Antibody Fv recognition of the ribonuclease P protein component

The target is the ribonuclease P protein component from Nautiliaceae: MSGLNKKEIKDVLKKGKRFYSDNFLLYYLPSDTLKVSPIVSKKISKKAVIRNKIKRRIRYIAYNLLSNGGFAIVAKKDISEYDFEKLYEEFKKLATKIN

The starting Fv, numbered sequentially along each of its VH and VL chains, is: VH: QVQLVQSGAEVKKPGSSVKVSCKASGYTLSRQLIHWVRQAPGQGLEWIGYIIASGHDAEYNQKFKDKATITADESTNTAYMELSSLRSEDTAVYYCARLFEENDYWGQGTLVTVSS VL: DIQMTQSPSTLSASVGDRVTITCSASSSIYFVHWYQQKPGKAPKLLIYTVDKLQSGVPARFSGSGSGTEFTLTISSLQPDDFATYYCHQPLNPPLTFGQGTKVEVK

Modelled complex:
Amino acid sequence: MSGLNKKEIKDVLKKGKRFYSDNFLLYYLPSDTLKVSPIVSKKISKKAVIRNKIKRRIRYIAYNLLSNGGFAIVAKKDISEYDFEKLYEEFKKLATKIN
Amino acid sequence: QVQLVQSGAEVKKPGSSVKVSCKASGYTLSRQLIHWVRQAPGQGLEWIGYIIASGHDAEYNQKFKDKATITADESTNTAYMELSSLRSEDTAVYYCARLFEENDYWGQGTLVTVSS
Amino acid sequence: DIQMTQSPSTLSASVGDRVTITCSASSSIYFVHWYQQKPGKAPKLLIYTVDKLQSGVPARFSGSGSGTEFTLTISSLQPDDFATYYCHQPLNPPLTFGQGTKVEVK
């Protein structure tokens, strides 16, 4: 299992420290492992193919940039066709705030 | 120190399959994202895909989607790539690698030769 | 998909020469890596993120560029530098490499 389970997602969303950027809302709890759960609502896109693409983009960026922890990462917009390198740089700046 | 150590060379007949292993060691390596790249004889480098080693989240270059299956075993810190329905054009050196900014580590390569 | 097109395909040079290899991306990108590869060996990272020198790589190697045009320069070619060089875009799946530039003895 590469991400947080259902209980862990609830815990991170309720108790986790929050970090914001234009396209991402990141919830974080400390952990000895790295677990990332992208969250993309149907309000962002009704098409599962689009939501899955956004989730893959978030996972790729997050597993390259984040240190150990439990992360729930909410997409605030349909970023499926956004400039991927700009998303990466935005996320990298966000990640520096976590320590 | 970071190392990616791959299984040895394979000689295979057309129509068979092969599974290449890539064992990671060293505590500074992120064990959670491993890429696979191939190089046919005298040719350039082609990206096959990656896996997030903590799960089954693999992404593929569309060219290899029906040829390659990438898996991982967290408990042994080992990634695998299986090539199916082998043909002569699958003859290549296959590398596992961590391909991210300065954190760039390559396995030694595994030669897979497909000949009748 | 982002295509990476290198030139030249082959370059004949002498020790001491200044060598320039170019790489053109099919769309604007910020992240380009340069690799060196010798026969029978895995690629070795030289330059990451356009112009950042990897640890342990000699200062005669440098990278530059922006947008769609990127350059690897070897200021004074040494015997150890005869190899094949690849540019690579590491961030936009499918990840892609240039076709390679073989630098060989004149």

All structures and effects on binding described here are predicted by computation, and none has been measured.

Step 1 introduces VL F31Y, which is predicted to be beneficial. In CDR-L1, VL Phe31 lies against Glu85, Tyr88 and Glu89 on a target helix. Tyrosine preserves this packing and adds a hydrogen bond to Glu89, whose carboxylate is a natural partner for a phenolic hydroxyl. That bond plausibly explains the gain. The variant becomes the template, the best design so far, on which further mutations are made.

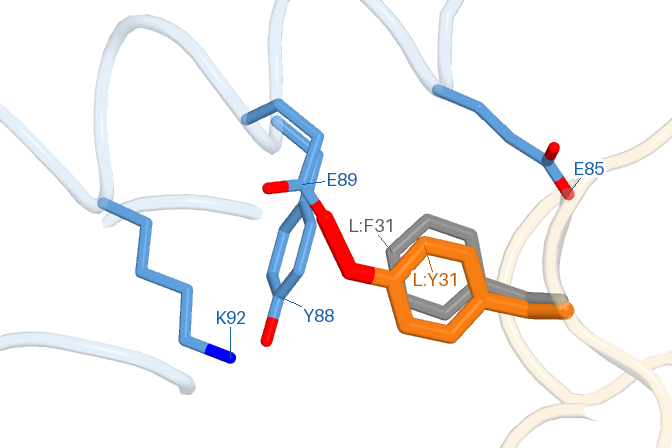
VL F31Y, with the old side chain in gray, the new one in orange, and target Glu85, Tyr88, Glu89 and Lys92 in blue. These views use one predicted model apiece and draw its polar contacts as dashes; the text counts only contacts that most of the models share.

Step 2 combines VH L33F + H35Q with VL Y31W + P93R and is computed to be strongly unfavorable. In the template, VH Leu33 contacts target Tyr60, Tyr63 and Asn64, VH His35 grazes Tyr60, and VL Pro93 rests on Tyr60 and Phe84. Larger residues may crowd this aromatic surface, and tryptophan lacks the hydroxyl of VL Tyr31. The variant cannot be placed reliably on the target, however, so the cause is uncertain, and the template is kept.

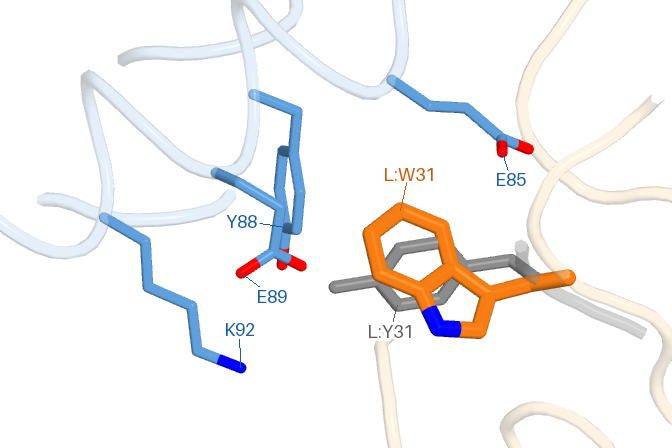
VL Y31W overlaid on the template's pose, near target Glu85, Tyr88, Glu89 and Lys92.

Step 3, VH Y50L + I52V with VL P90A + L95D, gives a much poorer predicted binder and is discarded. VH Tyr50 normally meets target Tyr60, and VH Ile52 lies against Arg59 and Tyr63, while VL Pro90 and Leu95 only brush Tyr60. No dependable complex is obtained for the variant. Trimming the side chains around these rings while placing a charge beside them could be costly, but the contributions cannot be separated.

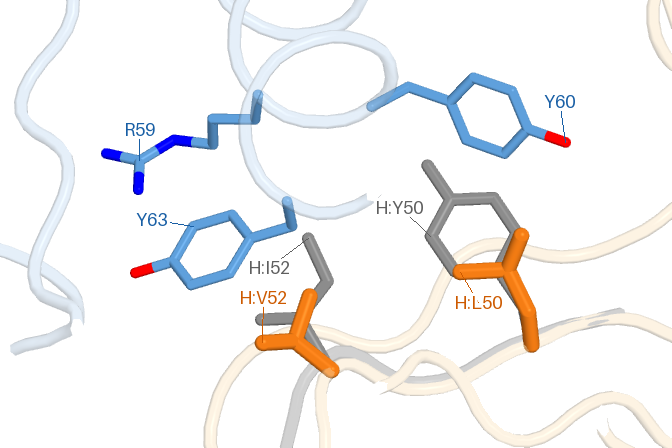
VH Y50L + I52V overlaid on the template's pose, near target Arg59, Tyr60 and Tyr63.

In step 4, VH R31D + G55F + E101P with VL Y31F is predicted to weaken binding greatly. The mutations remove the groups through which VH Arg31 bonds to target Asn68, VH Glu101 to Tyr88 and Lys92, and VL Tyr31 to Glu89. They also add a ring where VH Gly55 skims target Met1 and Ser2. The resulting binding mode is too uncertain to blame any one change, and the template stands.

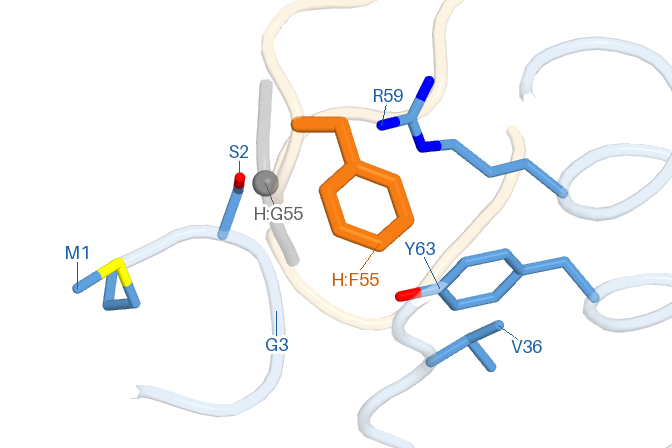
VH G55F with target Met1, Ser2, Gly3, Val36, Arg59 and Tyr63.

Step 5, VL Y30K, is predicted to be neutral. Lysine gives up the ring's packing against target Glu85 but keeps the backbone hydrogen bond to that residue, which suggests that the main chain matters more here than the side chain. VL Tyr30 stays in the template.

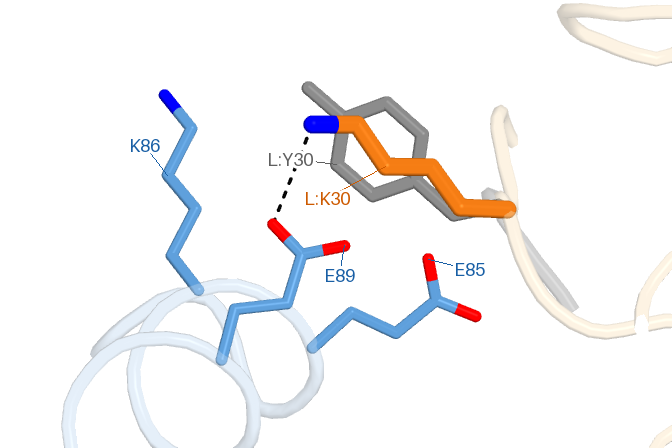
VL Y30K beside target Glu85, Lys86 and Glu89.

Step 6 makes VL Y31L, which is computed to be unfavorable. Leucine still reaches target Tyr88 but loses the packing against Glu85 and Glu89 and the hydrogen bond to Glu89. Elsewhere, VH Leu33 parts from target Asn64. A short, branched side chain apparently covers this helical face less well than a flat ring, and the mutation is dropped.

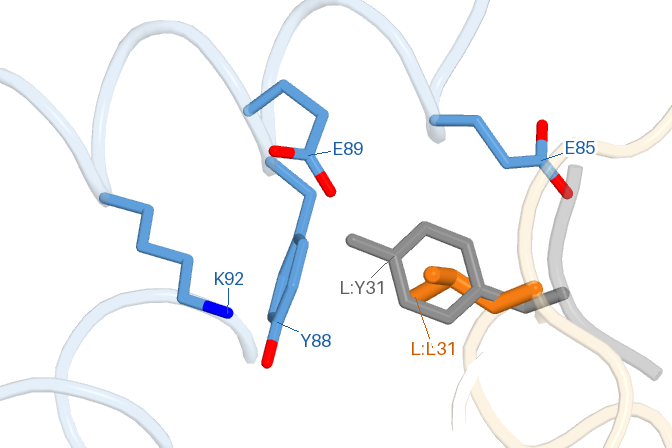
VL Y31L beside target Glu85, Tyr88, Glu89 and Lys92.

Step 7, VH S54A + G55W + D57E + E101S, is predicted to strengthen binding. Where glycine offered almost no contact, VH Trp55 in CDR-H2 spreads over target Ser2, Gly3, Pro38, Arg59 and Tyr63 and hydrogen bonds to Tyr63. VH Ala54 exchanges serine's bond to Tyr63 for packing and makes a backbone hydrogen bond to Ser2. VH Glu57 loses aspartate's bond to Ser2, but maintains the salt bridge with Arg59 and reaches Arg56. VH Ser101 still bonds to target Tyr88, without the salt bridge to Lys92. Burial of the broad indole is an attractive explanation, although its effect is not isolated. All four mutations enter the template.

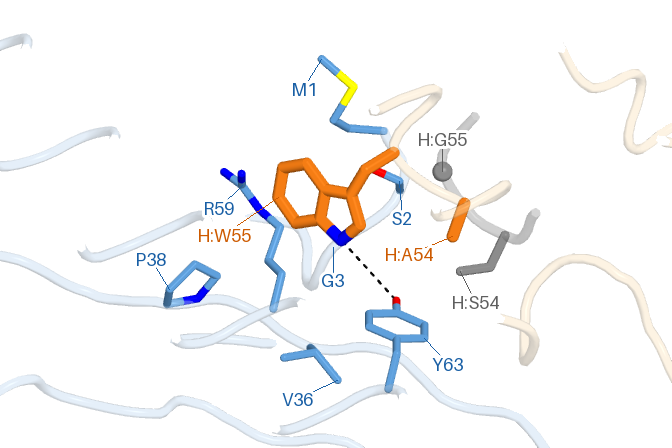
VH S54A + G55W with target Met1, Ser2, Gly3, Val36, Pro38, Arg59 and Tyr63.

Step 8 joins VH A54G + E57R to VL I29L + L91I and is predicted to be highly deleterious. VH Arg57 finds no stable partner, as might be expected when a cation replaces an acid facing target Arg56 and Arg59. VH Gly54 loses alanine's contacts with Ser2 and Tyr63, and VH Trp55 also leaves Tyr63. The VL replacements retain their packing, although VL Ile91 lacks leucine's backbone bond to target Tyr60. Disruption around CDR-H2 thus seems the likelier cause, and none of these mutations is kept.

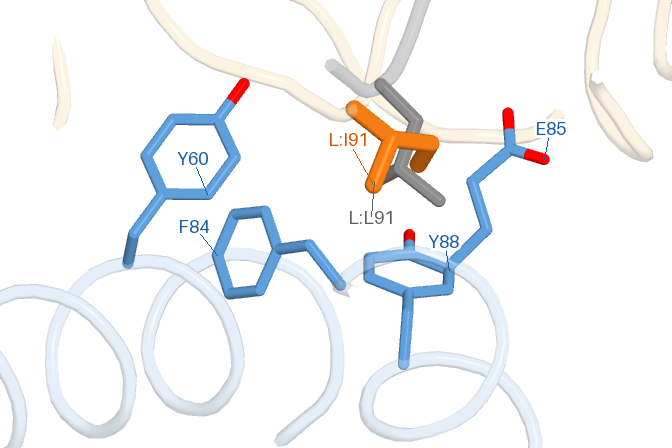
VL L91I with target Tyr60, Phe84, Glu85 and Tyr88.

In step 9, VH Y50V with VL L95T yields a poorer predicted binder. Valine hardly reaches target Tyr60, against which VH Tyr50 packs, while VL position 95 stays in marginal contact with the same ring. Lost aromatic packing may be responsible, though the more polar threonine could contribute. The template is unchanged.

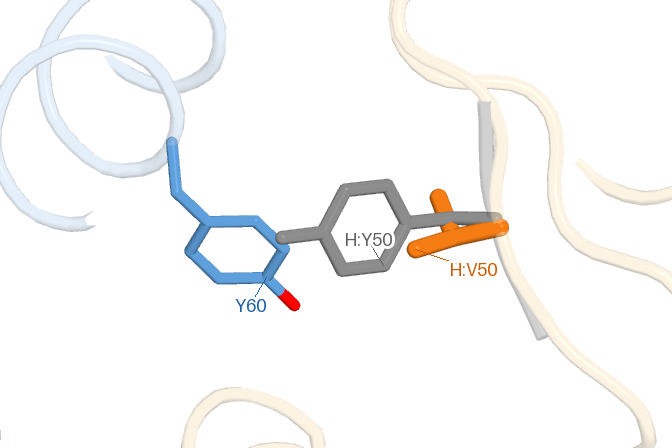
VH Y50V beside target Tyr60.

Step 10, VH R31S + F100T, is computed to be strongly favorable. VH Arg31 hydrogen bonds to target Asn68 and the backbone of Asp32, whereas serine sits against Leu34 and bonds to its backbone. Nearby, VH Tyr27 gains hydrogen bonds to the Leu34 backbone and to Asn68, against which it also packs. In CDR-H3, VH position 100 only grazes target Tyr63 and Asn64, both before and after. Some contacts lapse, including the bond from VH Trp55 to Tyr63 and the packing of VL Tyr31 on Glu89. Smaller side chains may let the loops settle more comfortably, but neither mutation can be credited alone. Both are carried into the template.

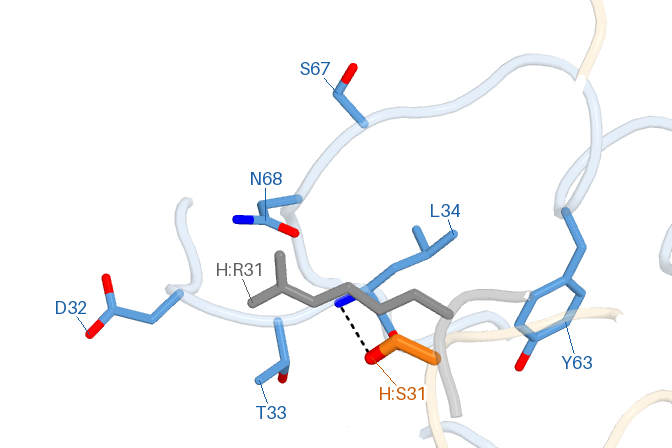
VH R31S with target Asp32, Thr33, Leu34, Tyr63, Ser67 and Asn68.

Step 11 introduces VL L95I, which is predicted to weaken binding. In this template VL Leu95 packs against target Tyr60, and its isomer makes only glancing contact. VH Tyr27 also loses hold of target Leu34 and Asn68. New interactions from VH Ser101 to Tyr88 and VH Glu102 to Lys92 evidently do not compensate. Side-chain shape appears to matter beside Tyr60, and leucine is retained.

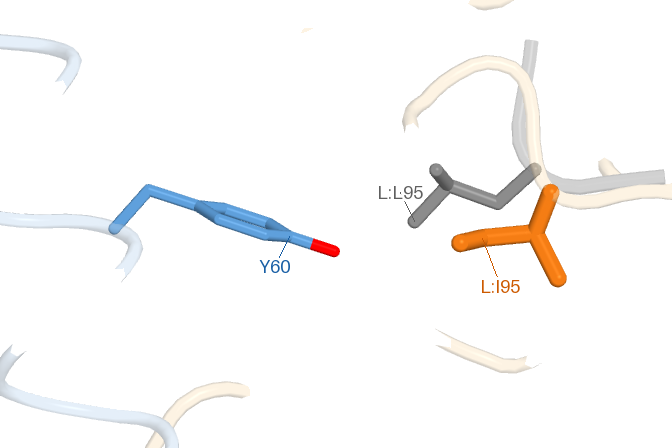
VL L95I beside target Tyr60.

Step 12 pairs VH T100I with VL Y31L and gives a far poorer predicted binder. VL Leu31 keeps contact with target Tyr88 but cannot hydrogen bond to Glu89. VH Ile100 merely brushes Asn64, and VH Tyr27 again disengages. The leucine probably shares the blame, given step 6, while the local contacts say little about the isoleucine. Neither is adopted.

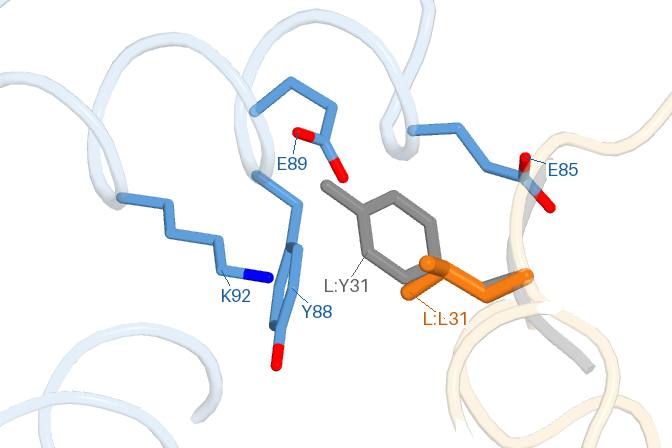
VL Y31L with target Glu85, Tyr88, Glu89 and Lys92.

Step 13, the reversion VL Y31F, is predicted to be neutral. Phenylalanine preserves the packing on target Tyr88 and forfeits the hydrogen bond to Glu89. The hydroxyl that helped in step 1 therefore seems dispensable in this setting, and an aromatic ring looks like the more consistent preference. The template keeps tyrosine.

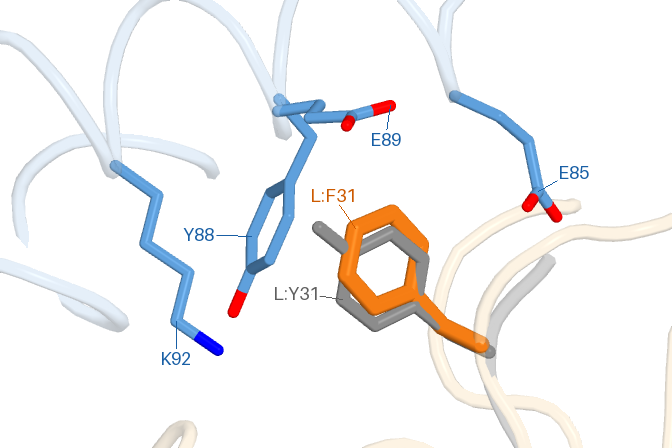
VL Y31F with target Glu85, Tyr88, Glu89 and Lys92.

In step 14, VH W55D + L99I + S101D with VL Y30R is computed to be very unfavorable. Salt bridges form from VH Asp55 to target Arg59, from VH Asp101 to Lys92, and from VL Arg30 to Asp83, Glu85 and Glu89, although Arg30 also approaches the like charge of target Lys86. VH position 99 remains peripheral. Lost are the broad packing of VH Trp55 and its bond to the target's Val36 backbone, the bonds from VH Ser101 to the Asn64 backbone, and the VH Tyr27 contacts. Ion pairs must pay for shedding water, and here they seem a poor exchange for close packing and backbone bonds. The variant is set aside.

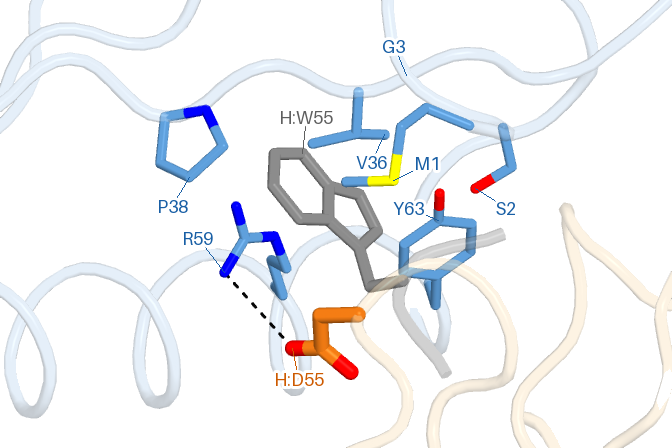
VH W55D with target Met1, Ser2, Gly3, Val36, Pro38, Arg59 and Tyr63.

Step 15, VH Y27N, leaves predicted binding essentially unchanged and is not adopted. Asparagine makes no persistent contact, so the tyrosine's interactions with target Leu34 and Asn68 disappear at no evident cost. The contacts do not explain this tolerance, which cautions against attributing the outcomes of steps 10, 11, 12 and 14 to VH Tyr27.

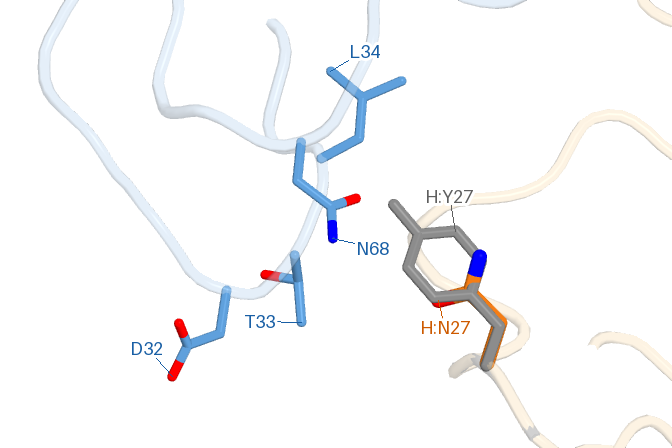
VH Y27N with target Asp32, Thr33, Leu34 and Asn68.

The best design overall is the template from step 10, carrying VH R31S + S54A + G55W + D57E + F100T + E101S and VL F31Y. It is a far better predicted binder than the starting Fv, and its interface is modelled with confidence.

Its sequence is: VH: QVQLVQSGAEVKKPGSSVKVSCKASGYTLSSQLIHWVRQAPGQGLEWIGYIIAAWHEAEYNQKFKDKATITADESTNTAYMELSSLRSEDTAVYYCARLTSENDYWGQGTLVTVSS VL: DIQMTQSPSTLSASVGDRVTITCSASSSIYYVHWYQQKPGKAPKLLIYTVDKLQSGVPARFSGSGSGTEFTLTISSLQPDDFATYYCHQPLNPPLTFGQGTKVEVK

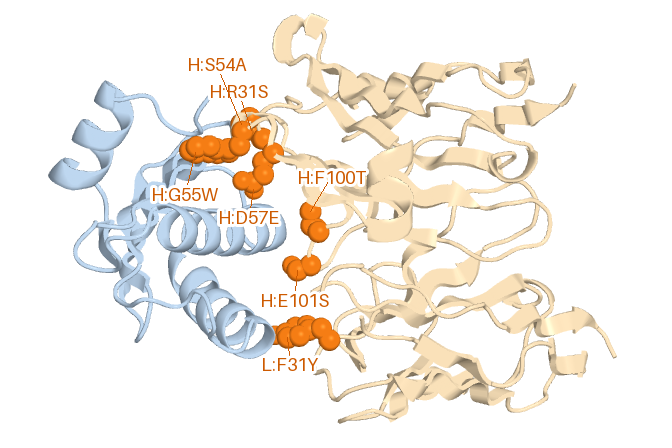
The whole final complex, with the target in pale blue, the binder in pale orange and the side chains that differ from the start as orange spheres.

On this target, the predictions favor close nonpolar packing around the helical aromatic residues. VH Leu33, VH Tyr50 and VL Leu95 surround target Tyr60, VH Leu33 and Ile52 meet Tyr63, and VL Leu91 covers Phe84 and Tyr88. An aromatic ring is preferred at VL position 31 against Tyr88, while VL Asn92 and the backbone at VL position 30 supply hydrogen bonds to Glu85. Toward the target's N terminus, Arg56 and Arg59, the favored combination is alanine, tryptophan and an acid at VH positions 54, 55 and 57. Small polar residues suit VH positions 31, 100 and 101, although these preferences, like those in CDR-H2, come from grouped mutations.

VH position 27 and VL position 30 each tolerate the single substitution tried. The predictions discourage leucine at VL position 31 and isoleucine at VL position 95, as well as combinations that shrink VH Tyr50, put a positive charge at VH position 57, or trade the packing of VH Trp55 for additional salt bridges.